# Nanobody variants against a Microbispora AMP-binding enzyme

Target, AMP-binding enzyme from Microbispora (possibly a single domain): MRGQPGGAGSPGPCGGSRFPEIADSLVIDTGQLGREGRLLLFVTLAEGAELSGELVSRLRTALRTELSPRHVPDEIHVVPGIPRTLSGKKLEVPVRKILLGTPVEKAANPDAMANPEVLAHFTPQQ

Starting nanobody (VHH), numbered sequentially along the chain: EVQLQESGGGLVQAGGSLRLSCAASGSTLRNSILGWYRQAPGKQREVVAVISPLGLIYYVDSVKGRFTISRDNAKNTVYLQMNSLKPEDTAVYYCNVVFLTRDPTTEWGKGTLVTVSS

Computed backbone of the complex, before any changes:
């Protein structure tokens, strides 16, 4: 997906002044070649922000409008942080691996990350 | 019609524990983002904890390691276990549900008061 729209210098479609409620975001597509998967949006909340149906609607619209009509997320999840390298680049591939079942310790090298502790929060618990 | 019923608030001494519950009727919580927010007198309401449909969890820094959010989809209930309570945790605590339907909606509980005495 769009790995680093907000990591290296500009905010992603779900960040910046358009979404003061959102401190950081990451979009993951779990799809495989020839098969559609789930499109998942992960967000971190800015200080003082609240989740709402209105915010969810705005997030979905932004993804559809700015990325493509097919970029409407199936799920929206709040996490304590978006995994990033020491240089600030979003770690899209490790997150996708974890979501698809790869153990956290095999998905990424924590020594290369700015915030390795956040990876554990991408393992589903139901 | 969706209704949220909160319980578990009260007065407790610093260092004590409380468990808040929020039970929903009228709709399943299974595909919802569930949260606890709190508002102290004269302050803006703030997020305390959020749990996603997949079980991904967020805590505000001030409660990490002390509070635990959980959900029980079979009982259609979200919980907040609050341990090692401090006077600054005194607030009205609100249950929040964001339903992730095609037309997303929000429901708030009425709030339950937690008072932590020093």

All structures and binding effects are computational predictions, and none has been measured experimentally.

## 1. N31→G + L56→I

In the starting binder, N31 of CDR1 makes no lasting contact with the target, while L56 of CDR2 lies against target F42, H77 and F122.

Predicted affinity improves over the starting design, and this variant becomes the incumbent. G31 also stays clear of the target. I56 keeps F42 and H77 but gives up F122, and binder L54 loses target E75. These losses do not explain the gain, which cannot be assigned to either change.

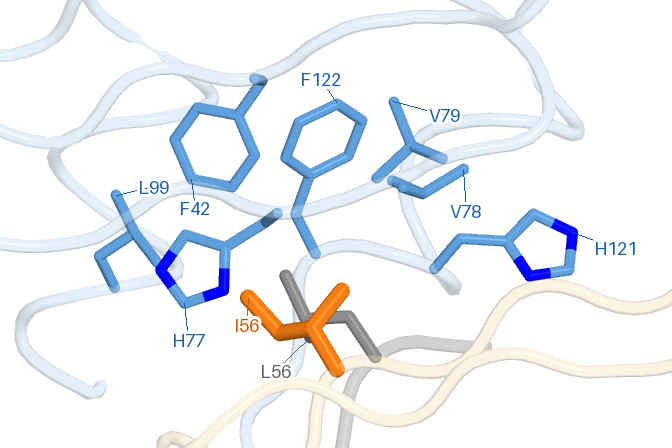
L56→I, with the old side chain in gray, the new one in orange and target residues including F42, H77 and F122 in blue. In every panel, a dashed line is a polar contact in that particular model; the discussion ignores those that don't recur across predictions.

## 2. V98→E + P104→Y

Both changes fall in CDR3, where V98 touches target S52 and P104 rests on the target helix at G53, V56 and S57.

The affinity prediction is sharply down, and the incumbent stands. The variant cannot be placed reliably on the target. Glutamate may bury a charge where a nonpolar group sat, and tyrosine may be too bulky for the space beside the helix.

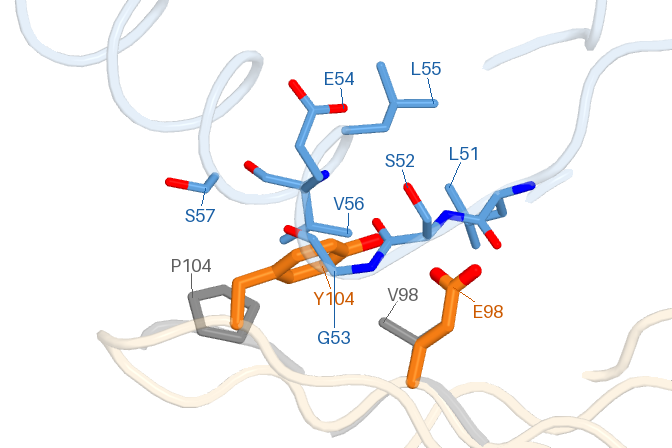
V98→E + P104→Y laid onto the incumbent's pose, near target L51, S52, G53, V56 and S57.

## 3. I57→V + V98→I

Binder I57 in CDR2 only grazes target V78, H121 and Q125. Binder V98 contacts target S52.

With these changes, the binder is predicted to grip the target better, and both are carried forward. V57 settles against target Q125, and I98 reaches target L51 as well as S52, although framework Y37 loses its hydrogen bond to the L51 backbone. Isoleucine's extra carbon plausibly fills nonpolar space, but either change could account for the gain.

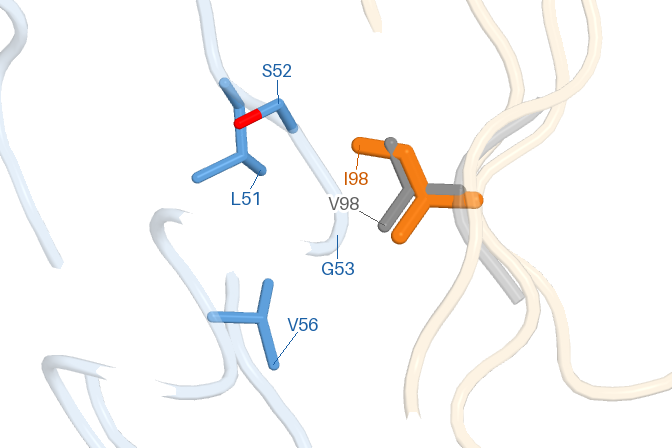
V98→I beside target L51, S52, G53 and V56.

## 4. R30→S + T106→E

Binder R30 in CDR1 has no persistent target partner. T106 in CDR3 hydrogen-bonds to the backbone of target G53.

Predicted affinity falls far below that of the incumbent, and neither change is kept. No dependable binding geometry emerges. Position 106 is the likelier cause because it lies in the interface, where a long, charged side chain may replace a short hydroxyl poorly. An indirect effect of R30→S remains possible.

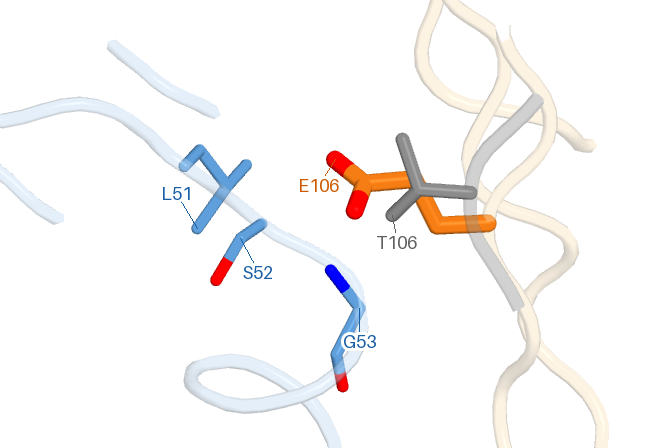
T106→E beside target L51, S52 and G53.

## 5. P104→V + T106→E

In CDR3, P104 covers target G53, V56 and S57, and T106 bonds to the backbone of target G53.

The computed affinity is strongly down, so the incumbent remains. V104 keeps proline's partners and adds target R60, while E106 touches G53 and preserves the hydrogen bond. Binder Y37 regains its bond to the target L51 backbone, and I98 trades L51 for target G53 and V56. In CDR2, V57 loses target Q125 and Y58 loses target P80. The pattern suggests that the binder shifts, gaining near the helix at a cost elsewhere.

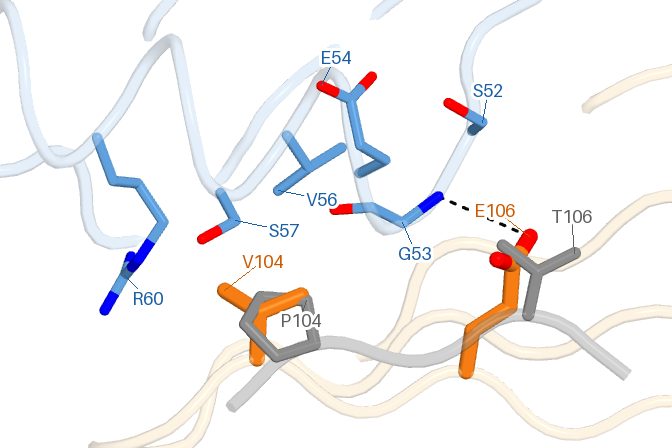
P104→V + T106→E near target G53, V56, S57 and R60.

## 6. D103→E + T106→E

Binder D103 in CDR3 holds no regular contact with the target, whereas T106 supplies the bond to the target G53 backbone.

With this pair, the binder is expected to grip far less well, and the pair is dropped. Its placement is uncertain. T106→E has now fared badly with three different partners, which implicates it without isolating it. Added negative charge may be unwelcome near target E50 and E54.

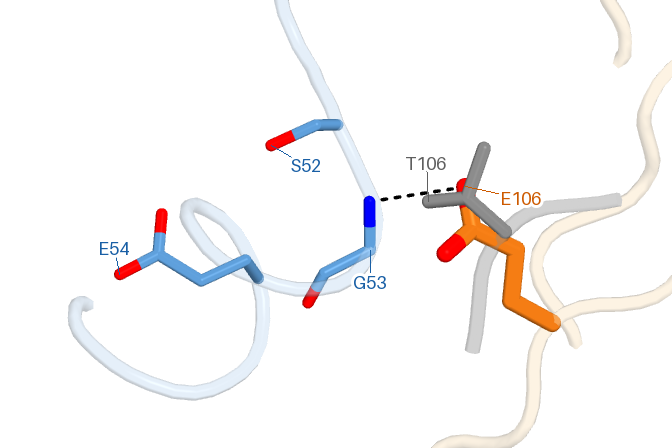
T106→E beside target S52, G53 and E54.

## 7. P53→A + G55→N

Both positions lie in CDR2. Binder P53 does not engage the target consistently, and G55 forms a backbone-to-backbone hydrogen bond with target Q125.

Predicted affinity rises above the incumbent's, and the variant takes its place. N55 retains the backbone bond and adds a side-chain bond to the Q125 backbone. A53 stays out of contact, and framework W108 loses target E50. The added bond is a plausible source of the gain, and asparagine often tolerates the turn conformations that glycine adopts. Removing proline may also relax the loop.

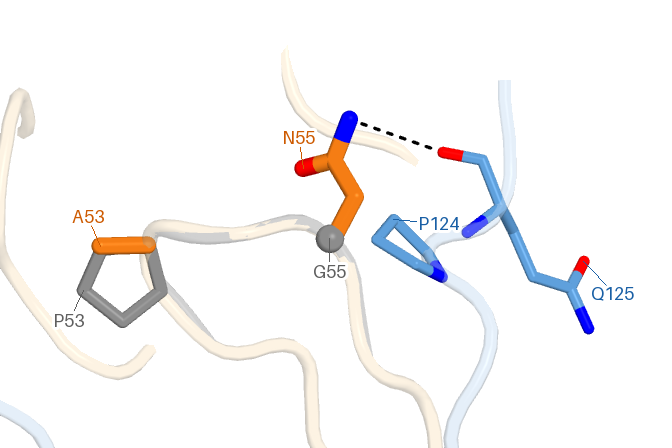
P53→A + G55→N near target P124 and Q125.

## 8. Y58→L + I98→L

Binder Y58 in CDR2 lies over target V78 and P80, and I98 in CDR3 meets target L51 and S52.

The affinity forecast is steeply down, leaving the incumbent in place. No convincing complex is obtained. Both replacements are hydrophobic, so shape may be what matters: leucine lacks tyrosine's flat ring and branches farther from the backbone than isoleucine.

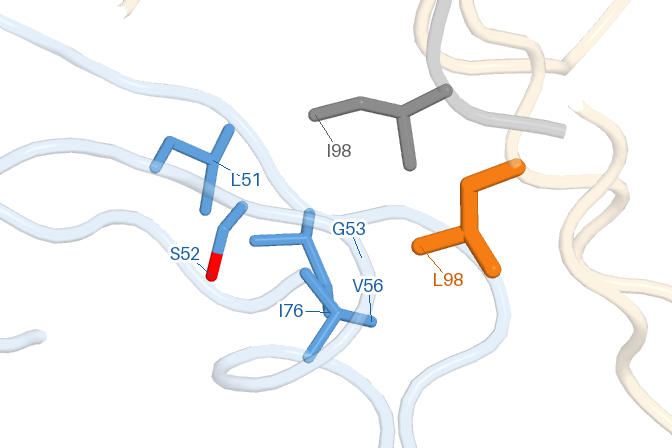
I98→L among target L51, S52, G53, V56 and I76.

## 9. V50→S + Y58→W

These CDR2 residues share a partner, since V50 touches target V78 and Y58 touches both V78 and P80.

With these changes, the modelled grip is much weaker, and both are discarded. The binder finds no well-defined position. Serine probably leaves target V78 less well covered, while tryptophan, though aromatic, may be too wide to sit as tyrosine does.

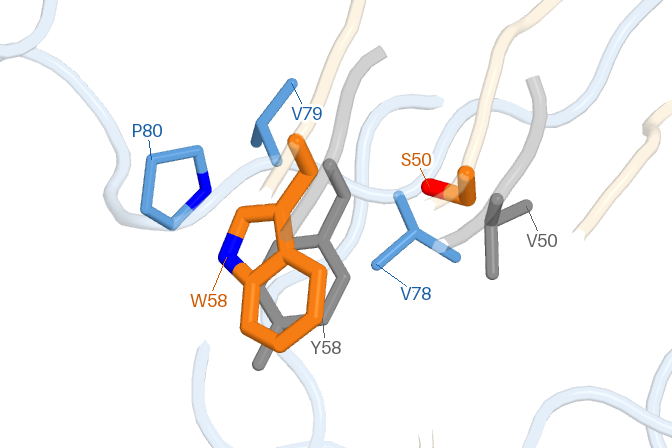
V50→S + Y58→W beside target V78, V79 and P80.

## 10. S52→D + P104→V

Binder S52 in CDR2 sits against target H77 and hydrogen-bonds to it. Binder P104 contacts target G53, V56 and S57.

Predicted affinity is greatly diminished, and the incumbent holds. The docking is too uncertain to assign contacts. Aspartate can pair with histidine, but may be too large or too costly to bury here. Valine may also loosen a CDR3 turn that proline holds in shape.

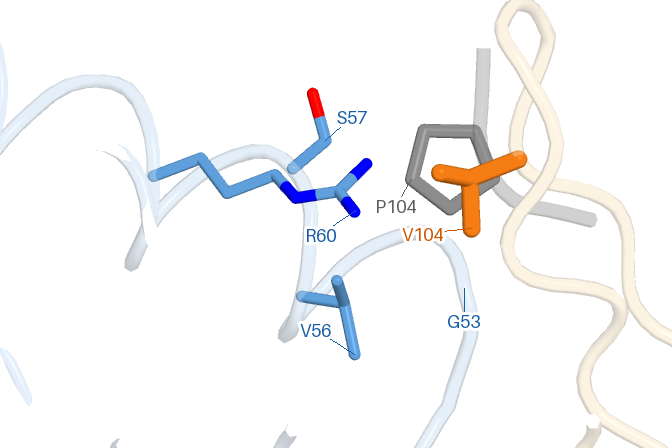
S52→D + P104→V at position 104, laid onto the incumbent's pose near target G53, V56, S57 and R60.

## 11. L54→V + Y58→S

In CDR2, L54 leans on target strand residues E75 and H77, and Y58 covers target V78 and P80.

The computed affinity is markedly down, and the variant is set aside. No trustworthy binding mode appears. Both changes shorten side chains, probably stripping cover from the strand. Leucine, tryptophan and serine have now all fared poorly at binder position 58, though always alongside another change.

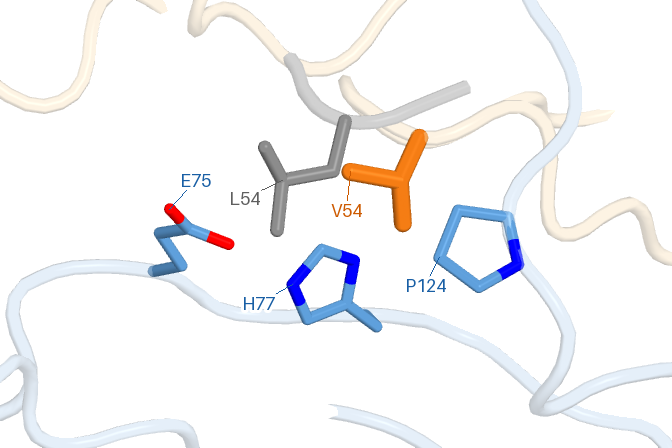
L54→V beside target E75, H77 and P124.

## 12. S52→N + I98→L

Binder S52 touches and hydrogen-bonds to target H77, while binder I98 fits against target L51 and S52.

With this pair, the binder is predicted to hold the target far more weakly, and the incumbent stays. Its orientation is unresolved. Asparagine is neutral, so size would explain the results at binder position 52 better than charge alone. However, I98→L also appears in variant 8 and could be responsible.

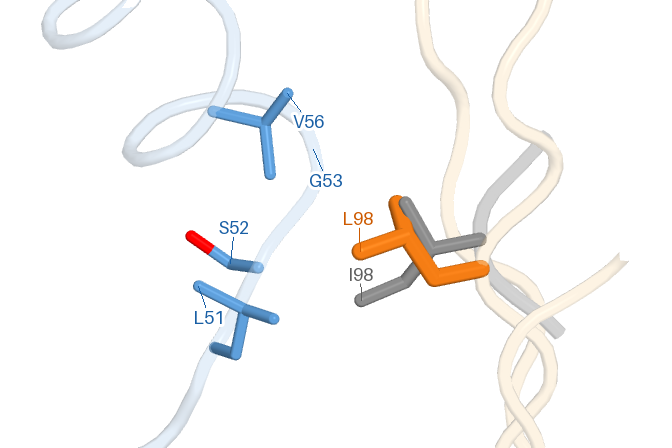
I98→L beside target L51, S52, G53 and V56.

## 13. V57→P + L100→Y

Binder V57 contacts target Q125. L100 in CDR3 touches target V56 and bonds through its backbone to target R60.

Predicted affinity drops well below the incumbent's, by a large margin, and the changes are not adopted. P57 still meets Q125. Y100 spreads across target V56, R60, P73, D74, E75 and I76, bonding to R60 and the P73 backbone, while binder P104 loses target G53. The broader contact does not explain the decline. Tyrosine may displace CDR3, or proline, which lacks a backbone NH, may strain CDR2.

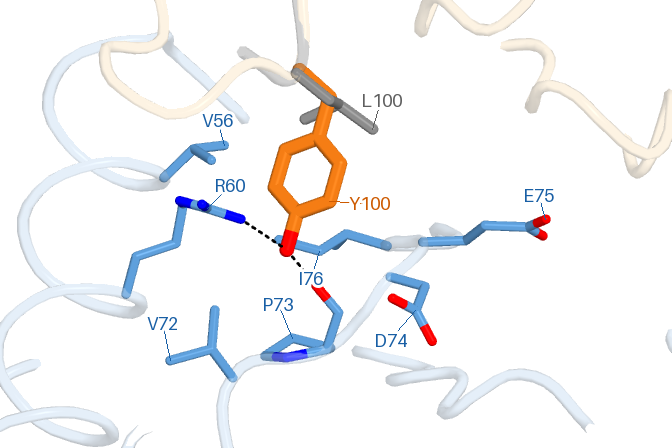
L100→Y among target V56, R60, P73, D74, E75 and I76.

## 14. I98→Y + T106→H

In CDR3, I98 adjoins target L51 and S52, and T106 bonds to the backbone of target G53.

The affinity prediction is again heavily down, and the incumbent is retained. No credible arrangement is found. Both changes put rings near the start of the target helix, where compact, branched side chains sat, so crowding is a reasonable inference.

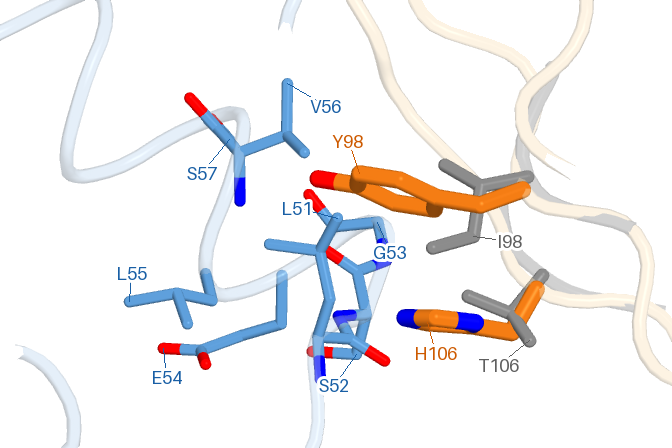
I98→Y + T106→H laid onto the incumbent's pose, near target L51, S52, G53 and V56.

## 15. P104→V + T106→E

The changes of variant 5 recur, now on the incumbent carrying A53 and N55. Binder P104 contacts target G53, V56 and S57, and T106 bonds to the G53 backbone.

With them, the binder is predicted to grip worse, though the deficit is smaller than in variant 5, and the incumbent stands. V104 keeps proline's partners, E106 keeps the bond and touches target S52 and G53, and I98 gains target G53 and V56. However, binder I33, V50 and L100 lose target I76, V78 and V56, respectively. Local gains again appear to cost hydrophobic contact elsewhere.

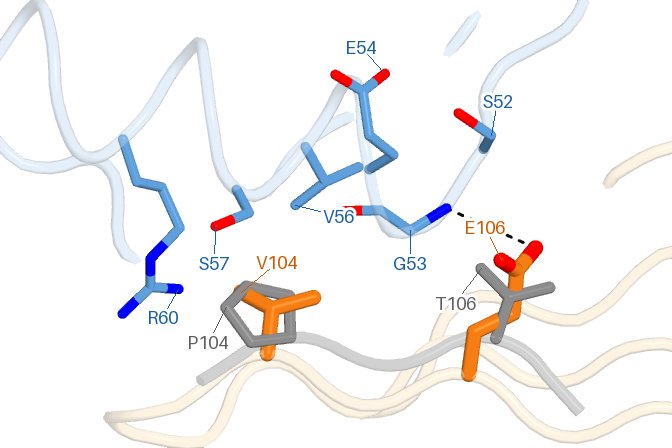
P104→V + T106→E near target S52, G53, V56 and S57.

## Final design and target preferences

The best design is variant 7, which carries N31→G + P53→A + G55→N + L56→I + I57→V + V98→I. Its predicted binding is far better than that of the starting nanobody, and its interface is modelled with confidence.

Final sequence: EVQLQESGGGLVQAGGSLRLSCAASGSTLRGSILGWYRQAPGKQREVVAVISALNIVYYVDSVKGRFTISRDNAKNTVYLQMNSLKPEDTAVYYCNVIFLTRDPTTEWGKGTLVTVSS

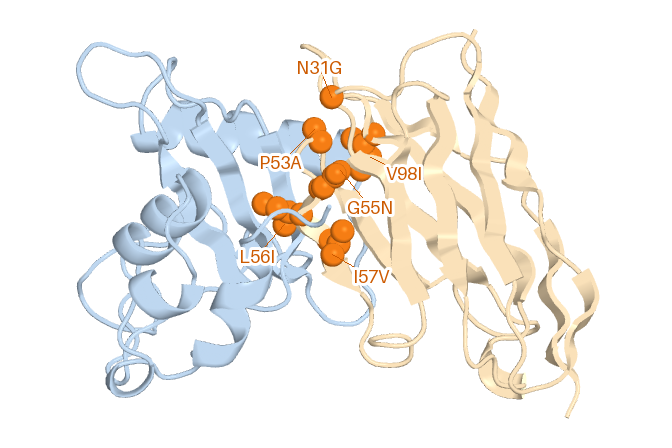
The final complex, with the target in pale blue, the binder in pale orange and side chains that differ from the start as orange spheres.

Along the target strand, the predictions favor hydrophobic cover: binder I33 on target I76 and L51, L54 on E75 and H77, I56 on H77 and P124, V50 on V78, and the Y58 ring on V78 and P80. They also favor a small hydroxyl at binder 52 for target H77, with a hydrogen-bonding asparagine at 55 and a compact valine at 57 for target Q125.

Around the target helix, they favor a beta-branched aliphatic residue at binder 98 against target L51 and S52, leucine at 100 against V56, proline at 104, and threonine at 106 for the G53 backbone. The backbones of binder L100 and T101 bond to target R60. Framework Y37 and R45, neither of them varied, meet target E50, the latter through a salt bridge.

The predictions disfavor variants with acids or large rings at binder 98 and 106, rings at 100 and 104, larger residues at 52, or replacements for Y58. Because every change was paired, these single-position preferences remain inferences. Overall, modest changes that preserve the fit on both strand and helix fare best, and extra contacts alone do not ensure better predicted binding.